# Fitting a minibinder to a carbohydrate-binding domain

The binder covers a β-strand of its target, part of another strand and the loops beside them. This surface mixes small hydrophobic side chains with polar and positively charged ones. The target is a carbohydrate-binding domain-containing protein from Planctomycetota, and the sequence shown may be a single domain of it.

Target sequence: MPSFGELEGRPLFAELRMGWDPAGLAFCLRVVGKSQTPWCRESRIEDSDGLRLWIDTRDTHNIHRASRFCHQFVFLPAGGGNLQKAPVARRLTIHRARENPKPIGDRLLRCVSQSFHDGYEIQGWIAADAMTGYDPSEHPRLGFCYAVIDRQLGWQTFSLGPDFPIEEDPSLWGTLELADS

Starting minibinder, 66 residues: MTKKEQKEYLRENYEEVLKKQGYKLEEGSELLKVELDKDFVEYEFRDKDGEIFKVIFPFDEDFIFN

Predicted structure:
Amino acid sequence: MPSFGELEGRPLFAELRMGWDPAGLAFCLRVVGKSQTPWCRESRIEDSDGLRLWIDTRDTHNIHRASRFCHQFVFLPAGGGNLQKAPVARRLTIHRARENPKPIGDRLLRCVSQSFHDGYEIQGWIAADAMTGYDPSEHPRLGFCYAVIDRQLGWQTFSLGPDFPIEEDPSLWGTLELADS
Amino acid sequence: MTKKEQKEYLRENYEEVLKKQGYKLEEGSELLKVELDKDFVEYEFRDKDGEIFKVIFPFDEDFIFN
Repeated sequence: MPSFGELEGRPLFAELRMGWDPAGLAFCLRVVGKSQTPWCRESRIEDSDGLRLWIDTRDTHNIHRASRFCHQFVFLPAGGGNLQKAPVARRLTIHRARENPKPIGDRLLRCVSQSFHDGYEIQGWIAADAMTGYDPSEHPRLGFCYAVIDRQLGWQTFSLGPDFPIEEDPSLWGTLELADS
Repeated sequence: MTKKEQKEYLRENYEEVLKKQGYKLEEGSELLKVELDKDFVEYEFRDKDGEIFKVIFPFDEDFIFN
């Protein structure tokens, strides 16, 4: 049975829960308090409403530029396809990284979105093979940060505000410890 | 499979389809509608409290039907 850790940032409008097993990471993001549909475009993924995750499979807090073990993932509740209704999951390069993770194949990232009256939910998956160096038995601590970006509601981040360069500097990330169950 | 056959499969097997997508469906949810598009699948449910919600994921024919 996979082991899940619950992660709660300091939510103003979003709640993120994380889980893991040897095959990858799972998450559930719930955003509430919206009166406008999320603005999402696959062609403008970095401008879109949604979730960003940063993962360092080596939990290296003394580096300021991303290594090949540092990953950025984006999950959008919509914006894919001709009608822009399909959810989107992508791994993006980290700006100014010293080295990028190995390329990933198809179907290593998954997401399902749920819409409701005043918000949305994303249930997503990051396969182990989408993360260079993911090995919970040898490296049970992950460098970790998230941001929920919303044009209506603003940014919600793990621990630091949007003024900090969390997108590029792994020394600013927290730690997620992968506990056995 | 034809589009009609795909939609019927999605309707009849929605629990298996959602499980394969990694989505945990709340117990007591009642399927009301299926929409199939070339880019997405959308399910509409009523939860145990009577509230309507929609679940949507990308349409990947090879993954969903194999």

All structures and effects on binding here come from computation, not measurement.

The binder's third strand pairs with the target through backbone hydrogen bonds to target Ser113 and Ser115. Every mutation is in the binder, and each variant is made from the template, the best design up to that point.

## 1. Y23H

Q: Binder Tyr23, in a loop, rests against target Val112 and Gln123 and hydrogen-bonds to Gln114. Hypothetically, would Y23H make binding worse or better?

A: Far worse, by prediction. The variant cannot be placed reliably on the target. Histidine's smaller ring probably cannot supply both tyrosine's packing and the reach of its hydroxyl.

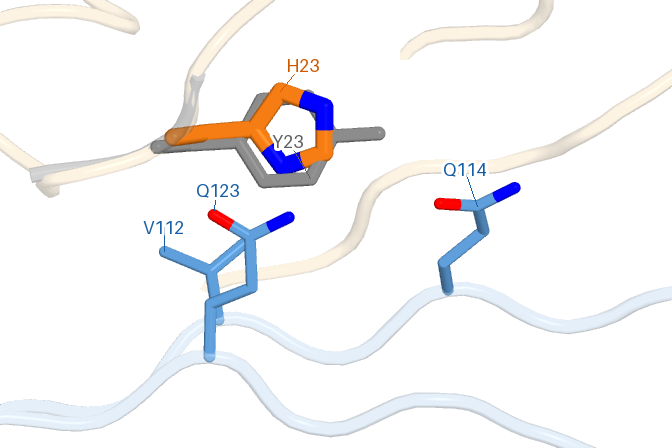
Y23H laid onto the template's pose, with the old side chain gray, the new one orange and target Val112, Gln114 and Gln123 blue. Here and below, any dashes link polar atoms that lie close in one sampled model; the description keeps to bonds found in a majority of the models.

## 2. E42K, V55M, D60G

Q: Binder Glu42 and Asp60 form salt bridges with target Lys85 and Arg107, respectively, while binder Val55 grazes target residues 112–114. In which direction do E42K, V55M and D60G push binding?

A: Sharply downward in the model, which finds no dependable pose. Reversing one acid's charge and removing the other plausibly costs both salt bridges, though no mutation is tested alone.

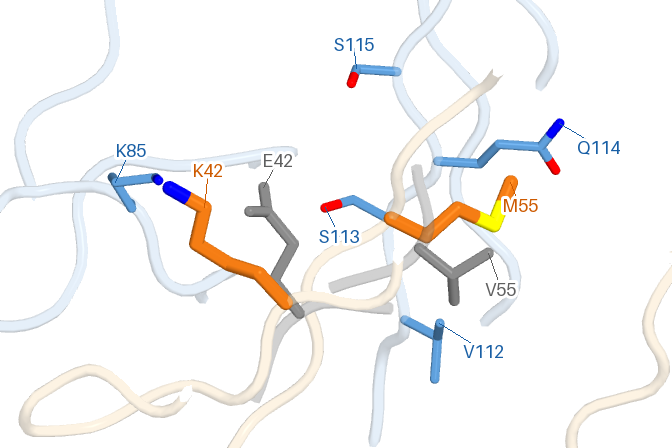
V55M and E42K laid onto the template's pose, near target Lys85 and Val112 through Ser115.

## 3. Y23L, V55Y, F57Y

Q: Binder Tyr23 and third-strand Phe57 both lean on target Val112, which binder Val55 only brushes. Do Y23L, V55Y and F57Y weaken the interaction?

A: Yes, the predicted interaction is much weaker, and the binder's placement is uncertain. Leucine cannot make tyrosine's hydrogen bond to target Gln114, but the two new tyrosines may also fit poorly.

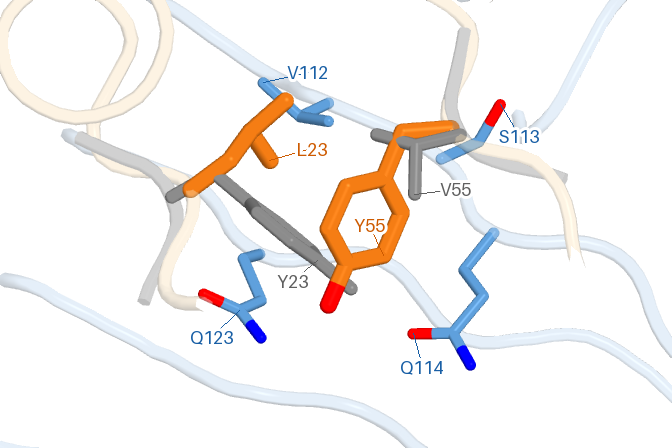
Y23L and V55Y laid onto the template's pose, with target Val112, Ser113, Gln114 and Gln123.

## 4. D62E

Q: Binder Asp62, in the second helix, just reaches target Arg107. Would D62E make binding worse or better?

A: Neither, according to the prediction, so the template keeps Asp62. The longer glutamate forms a salt bridge with target Arg107, but an ion pair competing with water may add little.

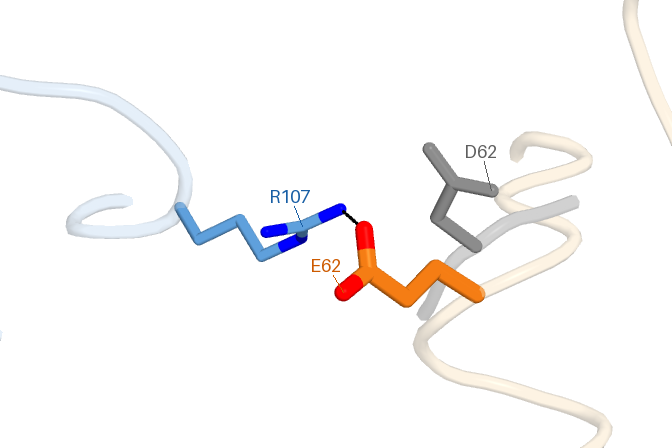
D62E beside target Arg107.

## 5. E35Q, D37L, K38Q

Q: Binder Glu35 and Asp37, on the first strand, and Lys38, in the following loop, make glancing contact with target Lys85, Leu83 and Asn82, respectively. Which way do E35Q, D37L and K38Q push binding?

A: Downward, as computed. Binder Gln35 has no lasting target contact, and the other two remain marginal. Removing acids near target Lys85 may reduce attraction, although the three effects cannot be separated.

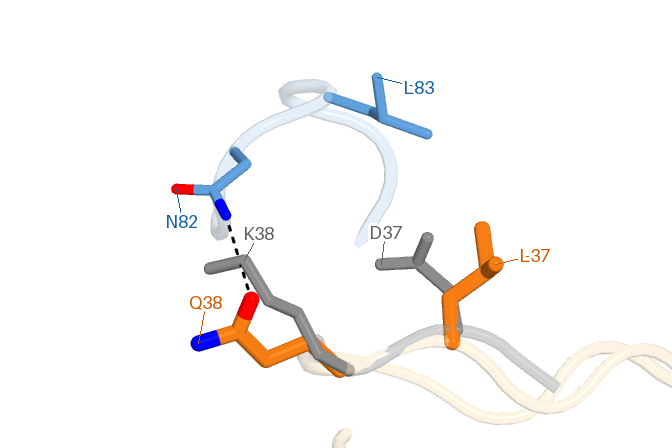
K38Q and D37L beside target Asn82 and Leu83.

## 6. Y23T, D37M, D39L

Q: Binder Asp39, in a loop, sits against target Gly81 and hydrogen-bonds to the backbone of Asn82. Binder Tyr23 bonds to target Gln114, and binder Asp37 skims target Leu83. Do Y23T, D37M and D39L weaken the interaction?

A: Yes, the predicted loss is large, and no trustworthy pose emerges. Threonine lacks tyrosine's reach and leucine's side chain cannot hydrogen-bond, so two separate patches may suffer together.

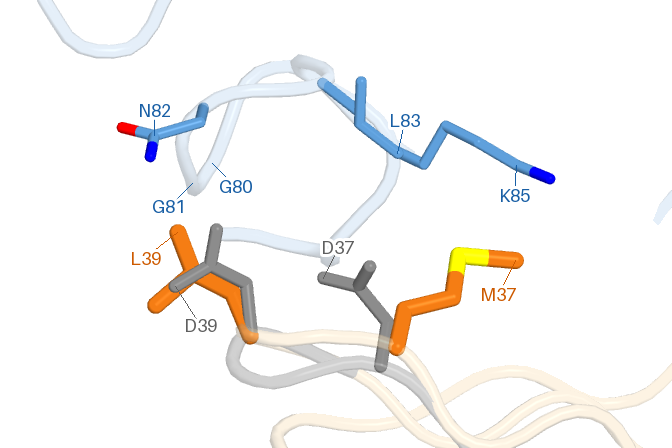
D39L and D37M laid onto the template's pose, near target Gly81, Asn82, Leu83 and Lys85.

## 7. F57M

Q: The ring of binder Phe57 lies against target Val112. Hypothetically, would F57M make binding worse or better?

A: Worse, in the model. The binder adopts a different pose, in which its Met57 only grazes target Pro103. A rigid ring may hold the original arrangement better than a flexible chain does.

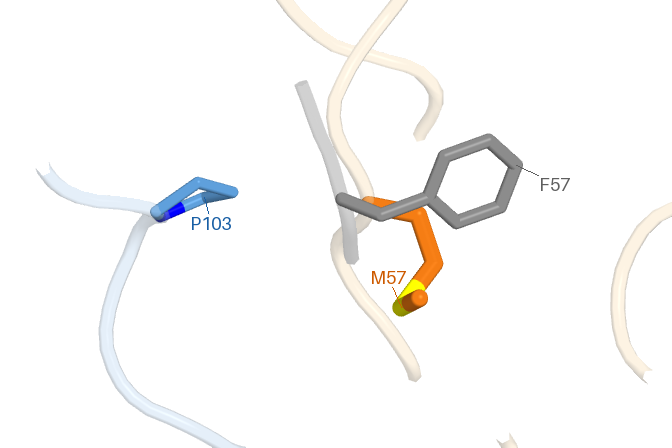
F57M near target Pro103, with the old binder laid onto the new pose.

## 8. K54Q

Q: Binder Lys54, on the third strand, shares a backbone hydrogen bond with target Ser115. In which direction does K54Q push binding?

A: Strongly upward, by prediction, and this variant becomes the template. Binder Gln54 makes the same backbone bond, so the contacts do not explain the gain.

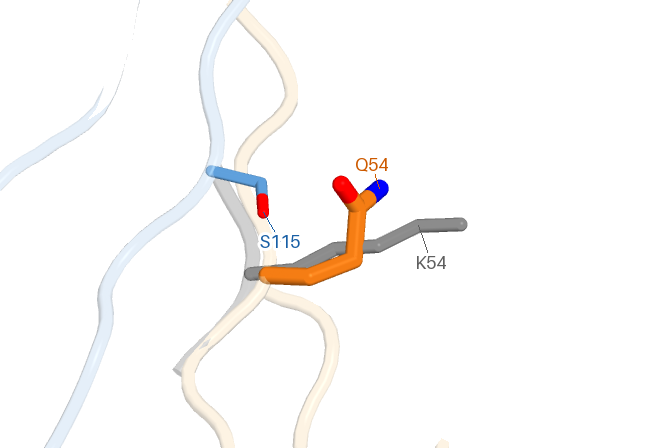
K54Q beside target Ser115.

## 9. K38M

Q: Binder Lys38 makes only slight contact with target Asn82. Does K38M weaken the interaction?

A: No, the modelled interaction is essentially unaffected, and the template stands. Methionine is just as marginal, suggesting that this loop side chain contributes little.

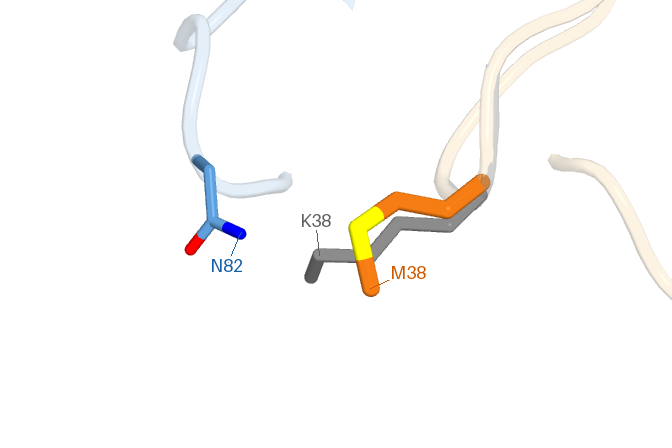
K38M beside target Asn82.

## 10. D37N, I56V, P58E

Q: Binder Ile56 nestles against target Lys85 and Pro87 and pairs its backbone with Ser113. Binder Pro58 also meets target Pro87, and binder Asp37 brushes target Leu83. Would D37N, I56V and P58E make binding worse or better?

A: Neither, as computed, and none is carried forward. Binder Val56 keeps isoleucine's contacts, while Glu58 and Asn37 touch the target only lightly. Valine, also β-branched, probably preserves the strand pairing.

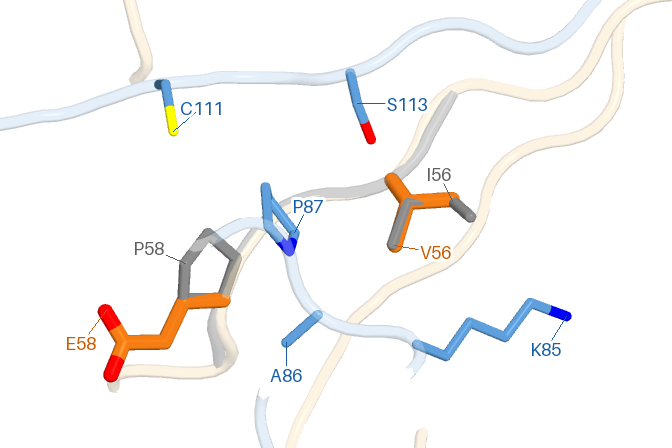
I56V and P58E with target Lys85, Pro87 and Ser113.

## 11. K24I, E27P, I56T

Q: Binder Lys24, in a loop, hydrogen-bonds through its backbone to target Gln123, while binder Glu27 has no persistent target contact. Binder Ile56 lies against target Lys85 and Pro87. Which way do K24I, E27P and I56T push binding?

A: Upward, in the prediction, and all three enter the template. Binder Ile24 keeps the backbone bond, and Pro27 stays off the interface. Binder Thr56 retains target Pro87 and Ser113 but no longer presses on Lys85. Proline might stiffen the loop, and threonine suits strands, but no single mutation can take the credit.

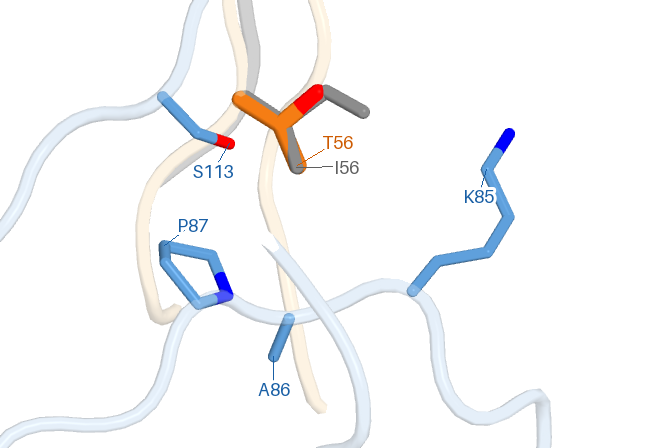
I56T with target Lys85, Ala86, Pro87 and Ser113.

## 12. K20D, V55H, T56H

Q: Binder Lys20, in the first helix, grazes target Arg110. Binder Val55 skims the target strand, and binder Thr56 rests on target Pro87. Do K20D, V55H and T56H weaken the interaction?

A: Yes, predicted binding weakens despite new contacts. Binder His55 meets target Val112 and hydrogen-bonds to Gln114, binder His56 trades target Pro87 for Lys85, and binder Asp20 has no stable contact. Elsewhere, binder Phe53 reaches target Phe116, and binder Asp62 pairs with target Arg107.

However, binder Tyr23 loses its Val112 packing and Gln114 bond on the target, and the template's salt bridge from binder Glu35 to target Lys85 disappears. Binder His55 may be competing for the tyrosine's partners.

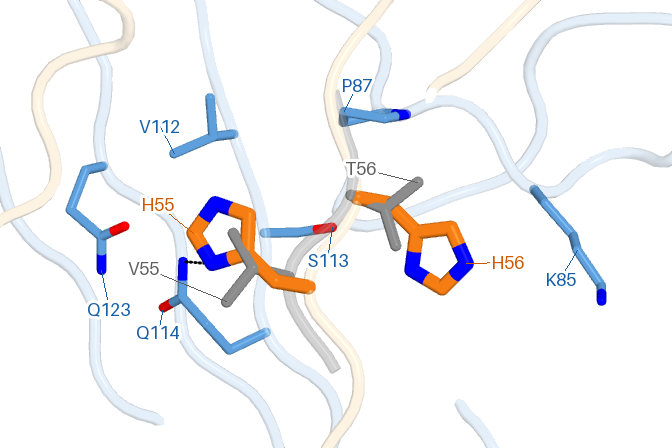
T56H and V55H with target Lys85, Pro87, Val112 and Gln114.

## 13. D39E, Q54R, F57W

Q: Binder Asp39 engages target Gly81 and Asn82, binder Gln54 pairs with target Ser115, and binder Phe57 covers target Val112. Hypothetically, would D39E, Q54R and F57W make binding worse or better?

A: Far worse, the model predicts. Yet those contacts persist, and binder Glu39, Trp57 and Asp62 add interactions with target Asn82, Trp125 and Arg107, respectively. The contacts do not account for the loss, though three larger side chains might strain the fit.

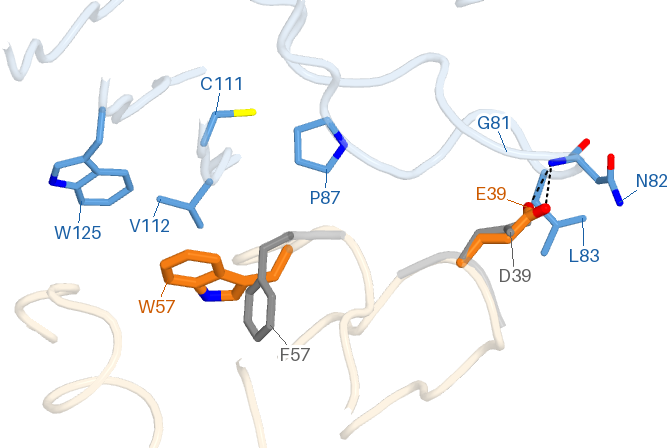
D39E and F57W with target Gly81, Asn82, Val112 and Trp125.

## 14. Q54K

Q: Binder Gln54 holds target Ser115 backbone to backbone. In which direction does Q54K, which restores the starting residue, push binding?

A: Nowhere; predicted binding stays about level, and the template keeps Gln54. The backbone bond remains. Since the opposite mutation gives a large predicted gain in variant 8, glutamine's advantage may depend on the surrounding sequence or partly reflect uncertainty in the predictions.

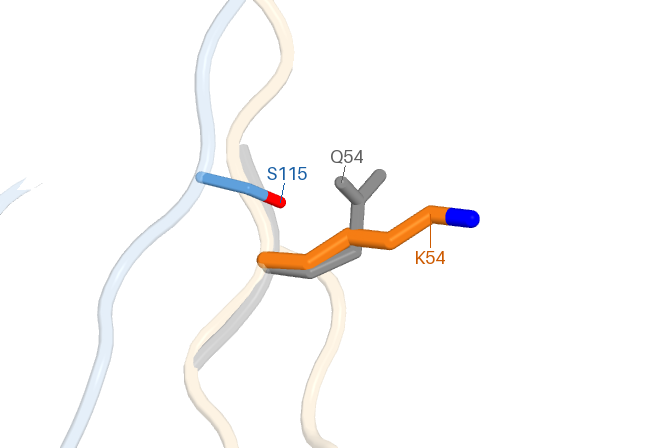
Q54K beside target Ser115.

## 15. K20N, E35G, F40N

Q: Binder Phe40, on the second strand, spans target Leu83, Lys85 and Ala86. Binder Glu35 forms a salt bridge with that lysine, and binder Lys20 brushes target Arg110. Do K20N, E35G and F40N weaken the interaction?

A: Yes, the computed interaction weakens. Binder Asn40 keeps only target Ala86, while binder Gly35 loses the salt bridge and Asn20 remains marginal. The reduced hold on this target loop probably outweighs a new hydrogen bond from binder Gln54 to target Ser115.

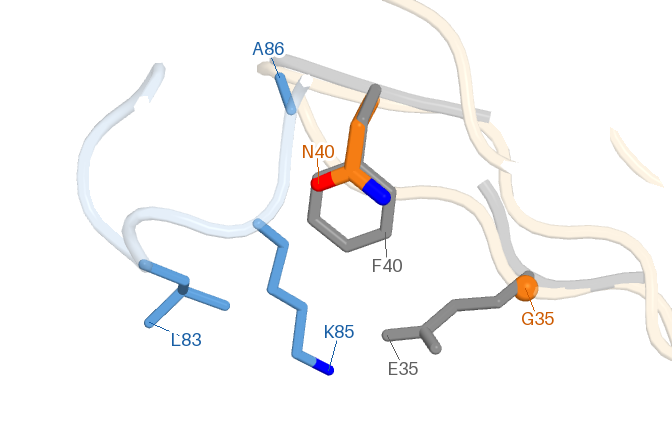
F40N and E35G with target Leu83, Lys85 and Ala86.

## What the target wants from a binder

The best design is variant 11, carrying K24I, E27P, K54Q and I56T. It is predicted to bind far better than the start, and its interface is modelled with confidence.

Final sequence: MTKKEQKEYLRENYEEVLKKQGYILEPGSELLKVELDKDFVEYEFRDKDGEIFQVTFPFDEDFIFN

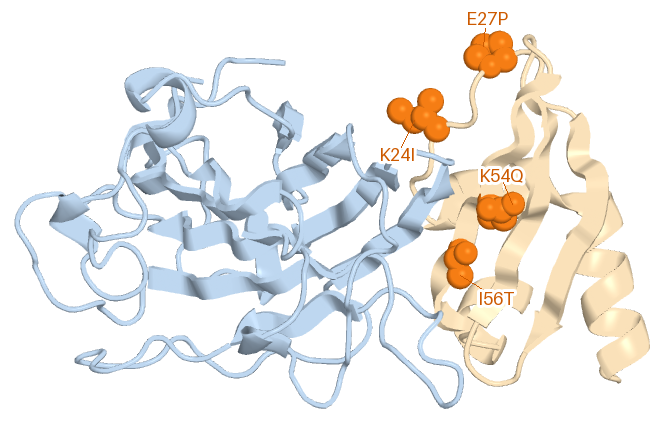
The final complex, with the target pale blue, the binder pale orange and side chains that differ from the start as orange spheres.

The predictions favor a binder strand paired with target Ser113 and Ser115. Binder position 56 accepts the β-branched isoleucine, valine or threonine, and position 54 takes glutamine or, in the final background, lysine. Around target Val112 they favor two aromatic binder residues, Tyr23 and Phe57, each supported by a single-mutation variant. The tyrosine also supplies a hydrogen bond to target Gln114.

Evidence for the target's loops is less direct, because it comes from combined mutations. It favors keeping binder Phe40 across target Leu83, Lys85 and Ala86, and binder Asp39 beside target Gly81 and Asn82. It also favors acids at binder positions 35, 42 and 60, facing target Lys85 and Arg107.

The predictions argue against replacing these aromatic residues, removing or reversing these acids and, more tentatively, enlarging the side chains at binder positions 55–57. Extra contacts alone do not ensure better predicted binding, especially when they displace existing ones.